Target: Stress-response A/B barrel domain-containing protein, from Bacillota: MVKHVVCMKFKDRGEAPKIAQMLRSLVGKVPTLLSMEVGLDYMQSQRSYDLVLIATYASREALDAYSVHPEHKKVQEYIHGVREAVVAVDYEY

Starting nanobody, the first parent, numbered sequentially like the target: QVQLVESGGGLVQAGGSLRLSCAVSGRTSNILLVGWFRQAPGKEREFVATINWSEGITLYADSVKGRFTISRDTAKNMVFLQMNSLKIEDTALYYCAVLELSDEVSYNDPSYYDYWGQGTQVTVSS

Backbone model:
């Protein structure tokens, strides 16, 4: 199993609810995306990002297939235009 | 808030076909997925197929891919499962289920689905 964890900061944090919905809606469109949790940050401190996603895949190969999937690319292209920063951790479990 | 009623189950010979229907009523504005699950005696409920309510994108369990087709009619609030080339191992109680958009979602895990029908029995004989 693979866990994909991404924190994002947006040029305008008001984008975060829309992007959360776009990310959650990928479940059922991309067959290798088994689950998606998206949280909106409430702390809003100096070190806070705006949004976290936590997604699961069966394998490293499944995550690779997700990364190039057309439905994911549509969401990724929108996010690229509005994101300020992104950090990620991927791990097996 | 959402009610689901399955119909179309029955007894069918191996190699035969059946078409299941699911009538969806109530509040449909927050539906992300409508899916079919099945449970054979002594087994856990397992994923069969799902359809994205707004866009119609479909996903299937490997065991039914190429034999089963999920479809929807949003004007009538109906979801269908066309089951072809039925096998004895397809014998189960078939459930229609709705997954609403929420903070965490999974398409093939029944614990994430919010509303369930009562089920319709499919029995495949030799």
């Amino acid at each position: 199993m693979v866990k994909h964890v991404v924190c994002m900061k947006f040029k305008d944090r008001g984008e975060a609810p829309k992007i959360a919905q776009m990310l959650r809606s990928l479940v059922g469109k991309v067959p290798t995306l088994l689950s998606m949790e998206v949280g909106l940050d409430y702390m809003q401190s100096q070190r806070s990002y705006d949004l976290v996603l936590i997604a699961t895949y069966a394998s490293r190969e499944a995550l690779d297939a997700y990364s190039v999937h057309p439905e994911h690319k549509k969401v990724q292209e929108y996010i690229h235009g509005v994101r300020e920063a992104v950090v990620a951790v991927d791990y097996e479990y | 808030q959402v009610q689901l009623v399955e119909s179309g189950g029955g007894l069918v010979q191996a190699g035969g076909s059946l078409r299941l229907s699911c009538a969806v009523s109530g509040r449909t504005s927050n539906i992300l997925l409508v899916g079919w699950f099945r449970q054979a005696p002594g087994k856990e409920r397992e994923f069969v197929a799902t359809i994205n309510w707004s866009e119609g994108i479909t996903l299937y369990a490997d065991s039914v891919k190429g034999r089963f087709t999920i479809s929807r009619d949003t004007a009538k609030n109906m979801v269908f499962l066309q089951m072809n080339s039925l096998k004895i191992e397809d014998t189960a109680l078939y459930y229609c289920a709705v997954l609403e958009l929420s903070d965490e979602v999974s398409y093939n895990d029944p614990s994430y689905y919010d509303y369930w029908g009562q089920g319709t029995q499919v029995t495949v004989s030799s």

Structures and outcomes here are computed: each verdict is a model's forecast of how binding changes, and nothing has been measured.

### Positions 104 and 105

What happens if CDR3, the nanobody's longest loop, takes E104K and V105I together? The candidate is expected to help, by a large margin, and becomes the new parent. Glu104 lies against the target's Glu37, like charge near like charge; Lys104 keeps the packing without that clash. Ile105 still pairs backbone to backbone with the target's Met36 and adds packing on its Arg24. The charge swap probably contributes, but the two changes are not separated.

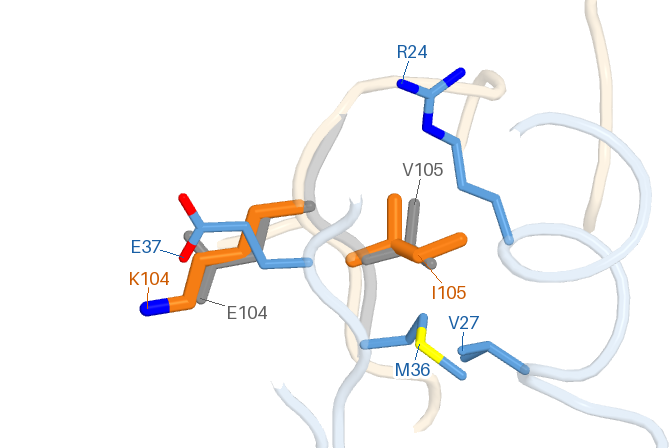
Changes E104K and V105I near target residues Arg24, Val27, Met36 and Glu37, with the old side chains gray, the new ones orange and the target blue. In every panel, a dashed line is a polar contact in that particular model; only those that persist from model to model count as bonds in the text.

### Positions 52, 106 and 107

Can the binder take N52Y in CDR2 with S106Q and Y107R in CDR3? This candidate is expected to hurt badly, so the parent stays. In the parent, Tyr107 packs on the target's Val27, Gly28, Pro31 and Leu34, and its side chain hydrogen-bonds to the backbone of Pro31. Ser106 does likewise with Leu34's backbone. The model finds no reliable placement for the candidate. A charged Arg is probably a poor stand-in for an aromatic ring on this largely greasy patch.

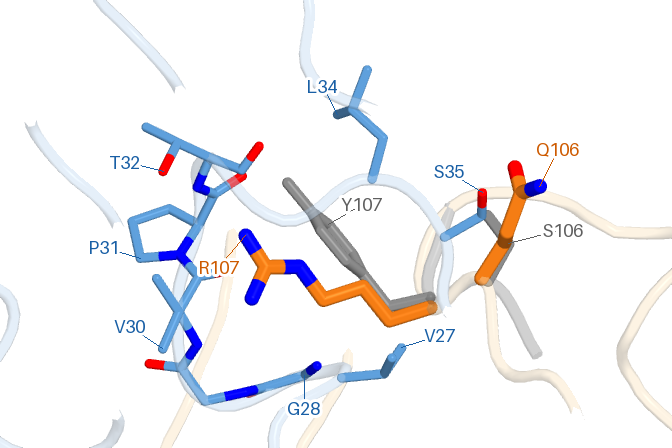
Changes S106Q and Y107R, laid onto the earlier design's pose, near target residues Val27, Gly28, Pro31, Leu34 and Ser35.

### Positions 33, 104 and 107

Does a bigger ring at 107 work, in a candidate with L33A in CDR1 plus K104R and Y107W in CDR3? By the model it is less likely to bind, and the parent holds. Trp107 keeps Tyr107's packing and hydrogen-bonds to the target's Leu33 backbone instead of Pro31's, while Arg104 gains a salt bridge with Glu37. Against that, Ala33 loses Leu33's hold on the target's Gly28, and the binder's Glu55 loses its salt bridge with Lys29. Ala is probably too small to fill Leu's place.

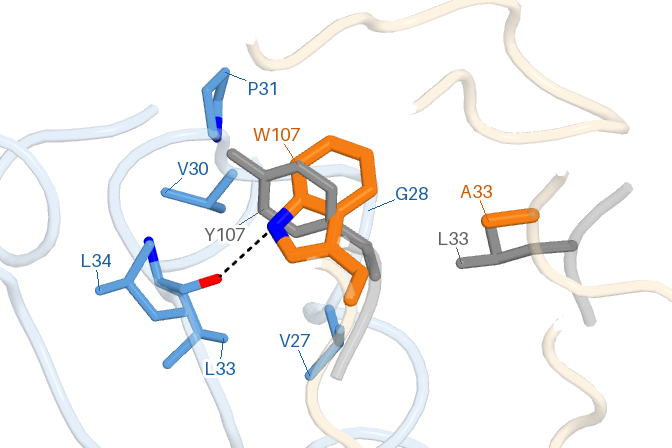
Changes L33A and Y107W near target residues Val27, Gly28, Pro31, Leu33 and Leu34.

### Positions 101, 105 and 107

What if bulk moves along CDR3, through L101G, I105W and Y107V? The model again expects harm, though not a collapse, and the parent is unchanged. Trp105 spreads over the target's Leu26, Val27, Leu33, Ser35 and Met36. Meanwhile Gly101 gives up Leu101's packing on Gln21 and Arg24, Val107 touches mainly Leu34, and Glu55 again loses Lys29. One large side chain apparently doesn't repay the contacts lost around it.

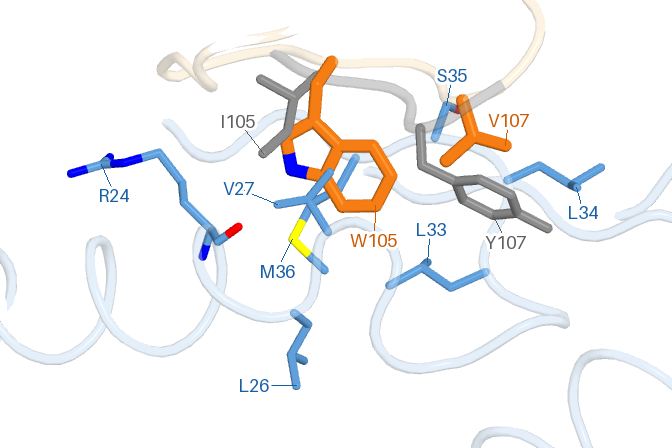
Changes I105W and Y107V near target residues Arg24, Val27, Leu33, Leu34 and Met36.

### Positions 59 and 103

Could L59E in CDR2 and D103Y in CDR3 be tolerated together? The forecast is a large loss, and the parent remains. Leu59 packs on the target's Gly28 and Pro31; Asp103 forms a salt bridge with Arg24 and a backbone pairing with Val38. No dependable pose emerges with both replaced. A likely factor is polarity and charge: Glu is ill suited to Leu's greasy contact, and Tyr cannot supply Asp's negative charge.

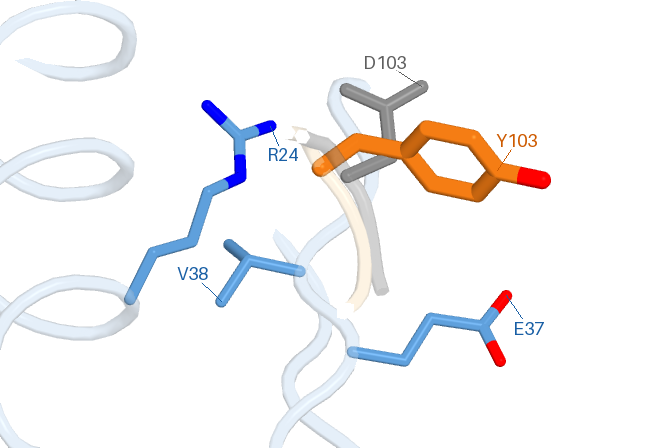
Change D103Y near target residues Arg24, Glu37 and Val38.

### Positions 105, 106 and 107

Would two neighboring Trp residues help, with I105W, S106W and Y107I? This candidate is much less likely to bind, by the model, so the parent carries on. It replaces three consecutive contact residues, and the predicted placement is no longer trustworthy. Ser106 and Tyr107 both use their side chains to hydrogen-bond to the target's backbone, at Leu34 and Pro31. Ile cannot do that, which may be part of the problem.

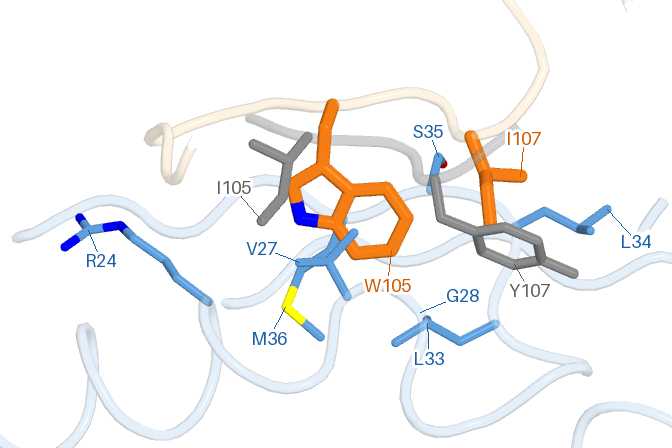
Changes I105W, S106W and Y107I near target residues Val27, Gly28, Leu34, Ser35 and Met36.

### Positions 34, 102 and 108

Do changes at the edge of the contact matter: V34I in CDR1, with S102G and N108P in CDR3? They are expected to help greatly, and all three go into the new parent. Residue 34 touches no target residue before or after. Gly102 keeps the backbone hydrogen bond to Arg24 that Ser102 makes. Only 108 shifts, from grazing the target's Leu34 to packing on it, perhaps because Pro is less polar than Asn. So small a gain doesn't fully explain so large an effect.

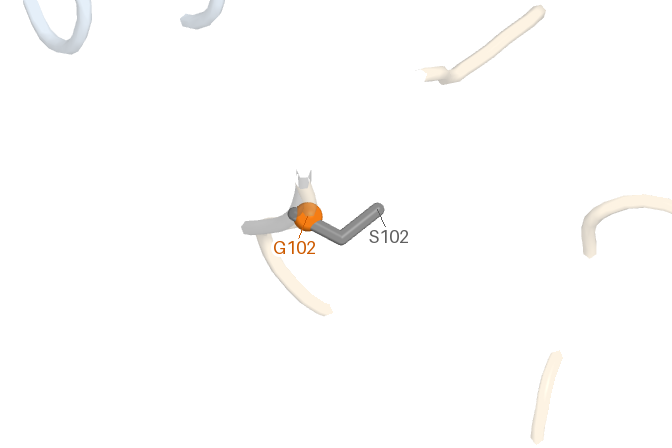
Change S102G, with no target residue close enough to be drawn.

### Positions 106 and 107

Is the ring alone enough at 107, if Y107F arrives with S106M? The candidate is expected to hurt severely; the parent is kept. Phe preserves the aromatic ring but lacks Tyr's hydroxyl, and Met replaces Ser's hydroxyl with a larger, greasier chain. The parent's side-chain hydrogen bonds to the backbones of Pro31 and Leu34 therefore probably matter, though the model offers no clear pose to confirm it.

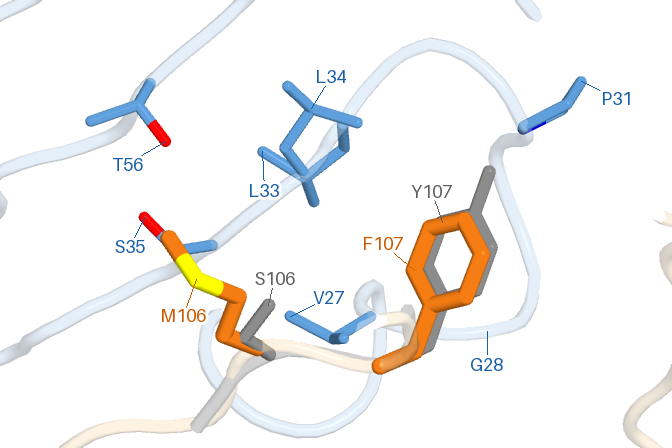
Changes S106M and Y107F near target residues Val27, Gly28, Pro31, Leu34 and Ser35.

### Positions 103 and 105

Can CDR3 shed a charge and a greasy side chain at once, through D103S and I105T? By the model this candidate is more likely to bind, and it becomes the parent. That is surprising on contacts alone: Ser103 drops the salt bridge with the target's Arg24, and Thr105 drops Ile's packing on Arg24 and Val27. What survives is the backbone pairing, 103 with Val38 and 105 with Met36. The contacts don't say why less is better here.

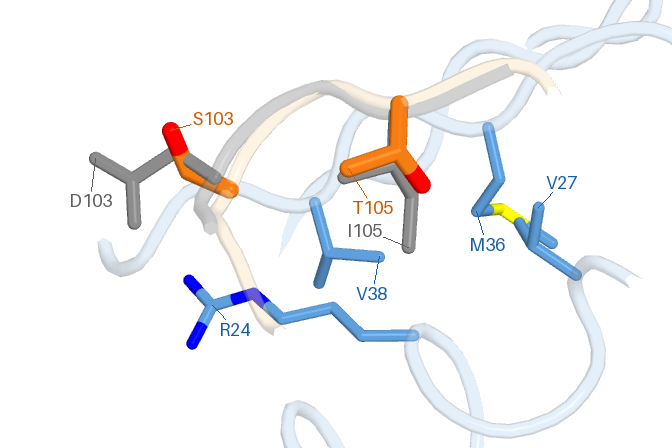
Changes D103S and I105T near target residues Arg24, Val27, Met36 and Val38.

### Positions 103 and 108

What if two earlier residues return, through S103D and P108N? The candidate is expected to hurt, and by a lot, so the parent stands. Asp103 regains its salt bridge with the target's Arg24 and keeps the backbone pairing with Val38. Residue 108 merely grazes Leu34 either way. Nothing in these contacts accounts for the loss, a reminder that an added salt bridge needn't mean better predicted binding.

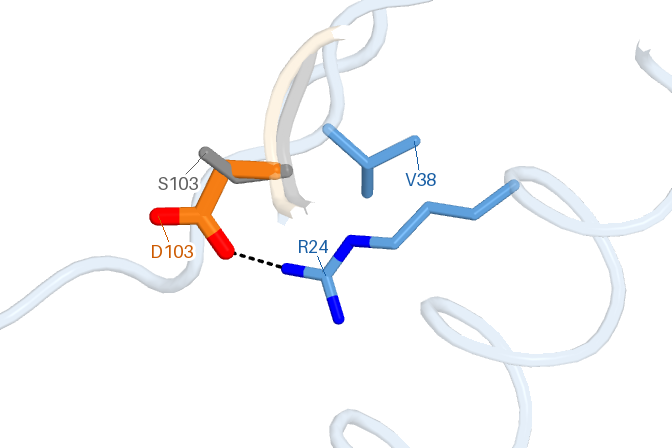
Change S103D near target residues Arg24 and Val38.

### Positions 32, 33 and 103

Does CDR1 accept L32M and L33S, alongside S103E in CDR3? The model predicts a steep drop, and the parent stays in place. Met32 moves its packing from the target's Ser25 to Val27, while Ser33 loses the grip Leu33 has on Val27 and Gly28. Glu103 keeps the Val38 backbone pairing but makes no salt bridge with Arg24. Ser33 is probably too small and polar for its spot, though its share of the loss is unknown.

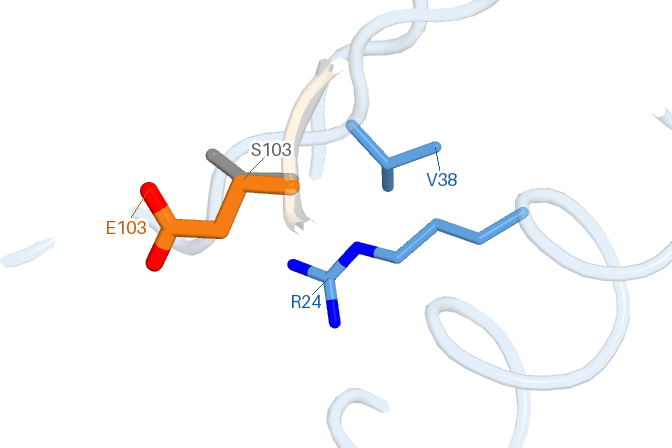
Change S103E near target residues Arg24 and Val38.

### Positions 57 and 59

Can CDR2 swap its greasy pair for rings, with I57F and L59H? Despite appearances, this is expected to hurt a great deal, and the parent is retained. Phe57 still packs on the target's Lys29 and Glu71. His59 still packs on Gly28 and Pro31, and adds a side-chain hydrogen bond to Gly28's backbone. Thr105 and Tyr107 even gain contacts with Val27. The contact picture leaves the poor forecast unexplained.

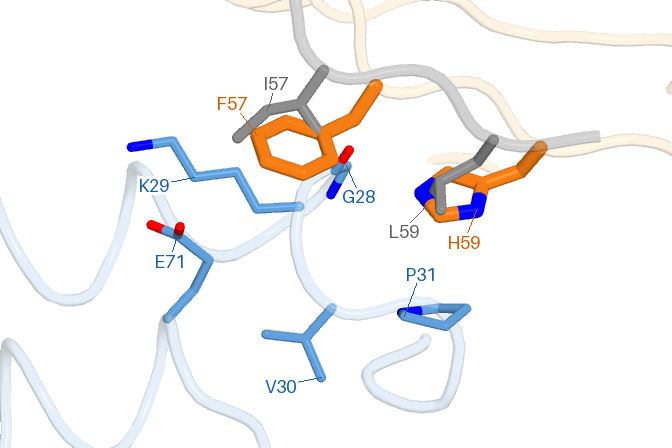
Changes I57F and L59H near target residues Gly28, Lys29, Pro31 and Glu71.

### Positions 55 and 102

What does reversing a charge do, when E55K in CDR2 comes with G102Y in CDR3? The candidate is far less likely to bind, by the model, and the parent is untouched. Glu55 has a salt bridge with the target's Lys29; Lys55 only brushes it. Like charges now face each other, a plausible reason for the loss. Tyr102 makes a backbone hydrogen bond to Arg24, which evidently doesn't compensate.

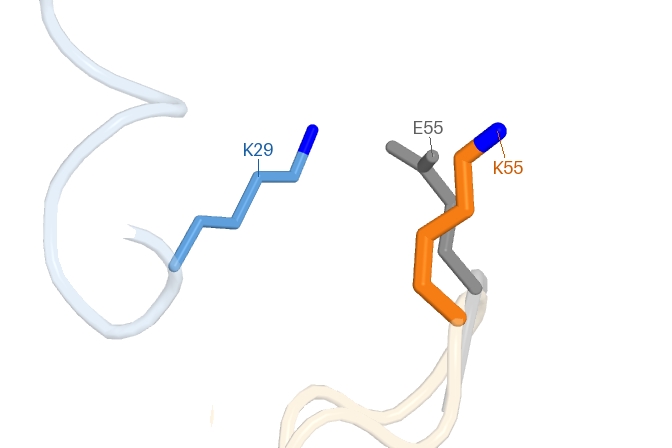
Change E55K near target residue Lys29.

### Positions 33, 101 and 103

Can two Leu residues be trimmed, with L33G in CDR1 and L101T and S103T in CDR3? Expect a heavy loss, says the model; the parent remains. Leu33 packs on the target's Val27 and Gly28, and Leu101 on Gln21 and Arg24. Gly and Thr offer less greasy surface for those jobs, which may be why the predicted complex loses its definition. Thr103's own effect can't be separated.

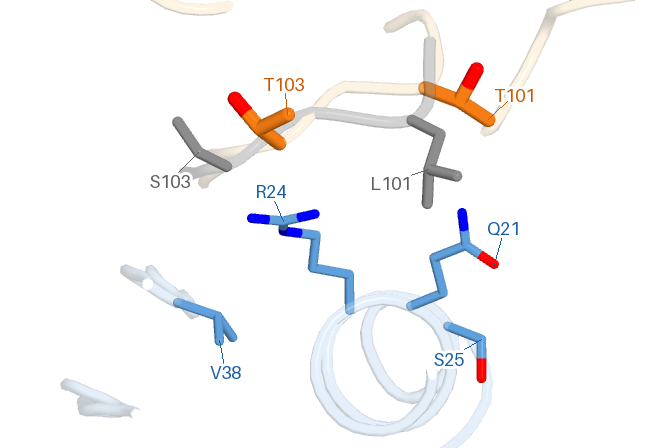
Changes L101T and S103T near target residues Gln21, Arg24, Ser25 and Val38.

### Positions 32, 104 and 105

What if L32F in CDR1 joins K104N and T105E in CDR3? This too is expected to hurt strongly, leaving the parent as it was. Phe32 adds packing on the target's Val27, Asn104 still packs on Glu37, and Glu105 keeps the Met36 backbone pairing. Charge offers a tentative reason: Asn104 lacks Lys's positive charge beside Glu37, while T105E adds a negative one nearby.

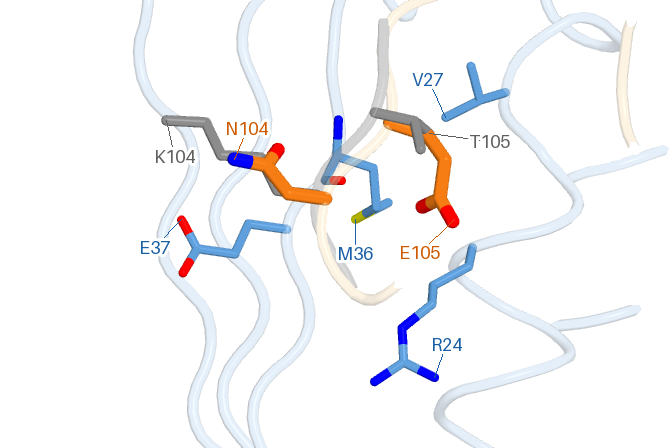
Changes K104N and T105E near target residues Arg24, Val27, Met36 and Glu37.

### Positions 104 and 107

Could K104Y and Y107L work as a pair? The forecast is sharply worse, and the parent continues. Lys104 packs on the target's Glu37; Tyr107 packs on Gly28 and Pro31 and hydrogen-bonds to Pro31's backbone. Leu is greasy but has neither ring nor hydroxyl, a probable handicap at 107. The model can't place this candidate with confidence, so finer detail would be guesswork.

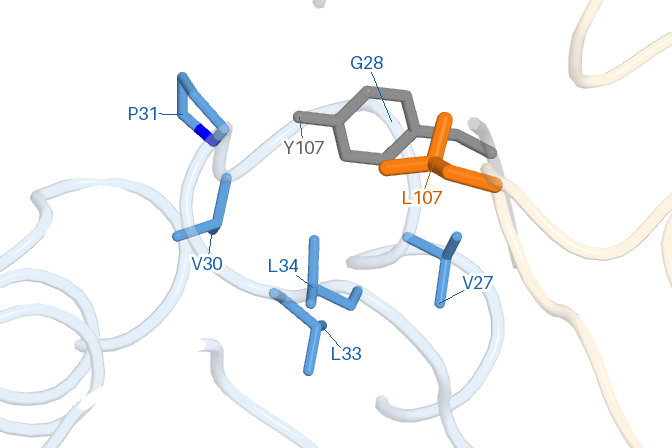
Change Y107L near target residues Val27, Gly28, Pro31, Leu33 and Leu34.

### Positions 33, 57 and 101

Can Phe stand in for greasy residues, with L33A in CDR1, I57F in CDR2 and L101F in CDR3? The candidate is expected to hurt substantially, and the parent is kept. The whole binder shifts on the target. Phe57 moves from Lys29 and Glu71 to Gly28 and Pro31, Phe101 leaves Gln21 and Arg24, and Glu55 loses its salt bridge with Lys29. Changed side-chain size probably disturbs the fit, but no single change can be blamed.

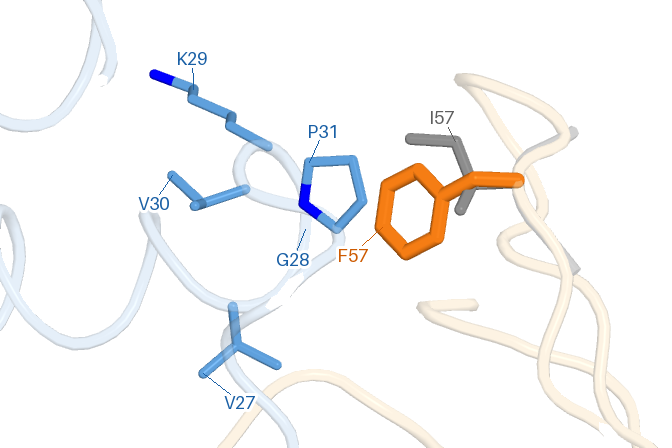
Change I57F, with the old binder laid onto the new pose, near target residues Gly28, Lys29, Val30 and Pro31.

### Positions 52 and 107

Can new hydrogen bonds in CDR2 make up for a smaller residue in CDR3, with N52Q and Y107S? Not by the model, which expects a large loss; the parent stays. Gln52 does hydrogen-bond to the backbones of the target's Ser25 and Val27 and packs on Lys29. But Ser107 only skims the surface where Tyr107 packs on Gly28 and Pro31. Ser has no aromatic ring, which likely costs more than Gln52 returns.

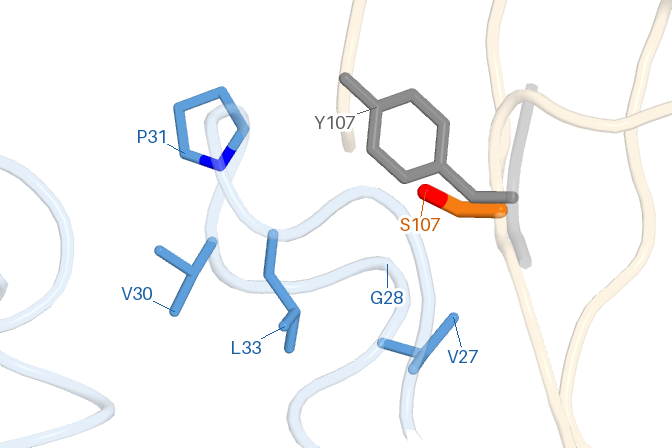
Change Y107S near target residues Val27, Gly28, Pro31 and Leu33.

### What this target wants from a binder

The overall best is the parent carrying V34I, S102G, D103S, E104K, V105T and N108P, predicted to be far better than the start: QVQLVESGGGLVQAGGSLRLSCAVSGRTSNILLIGWFRQAPGKEREFVATINWSEGITLYADSVKGRFTISRDTAKNMVFLQMNSLKIEDTALYYCAVLELGSKTSYPDPSYYDYWGQGTQVTVSS

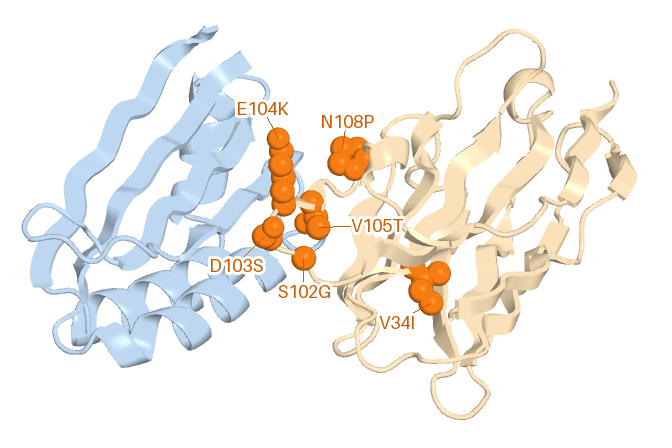
The whole final complex, with the target pale blue, the binder pale orange and the side chains that differ from the start as orange spheres.

The predictions favor a CDR3 that lies along the target's strand, pairing backbone to backbone with Met36 and Val38. Small polar residues suit 103 and 105 in the best design, while Trp or Glu at 105 appears only in losing candidates. Position 104 favors Lys beside Glu37. Position 107 favors Tyr, with both ring and hydroxyl: seven replacements were tried, and every candidate carrying one fared worse. Ser106 looks worth keeping for its hydrogen bond to Leu34's backbone.

Around that strand, the predictions favor greasy, mid-sized side chains: Leu at 32, 33, 59 and 101, and Ile at 57. They also favor a negative charge at 55, facing Lys29. The things to avoid are shrinking those Leu residues, placing a positive charge at 55, and trading Tyr107 for contacts elsewhere.

These lessons carry doubt, because every candidate combines at least two changes and none isolates a single one. Contact counting is also an unreliable guide: some candidates gain contacts and are still expected to bind worse, while D103S with I105T loses some and is expected to bind better.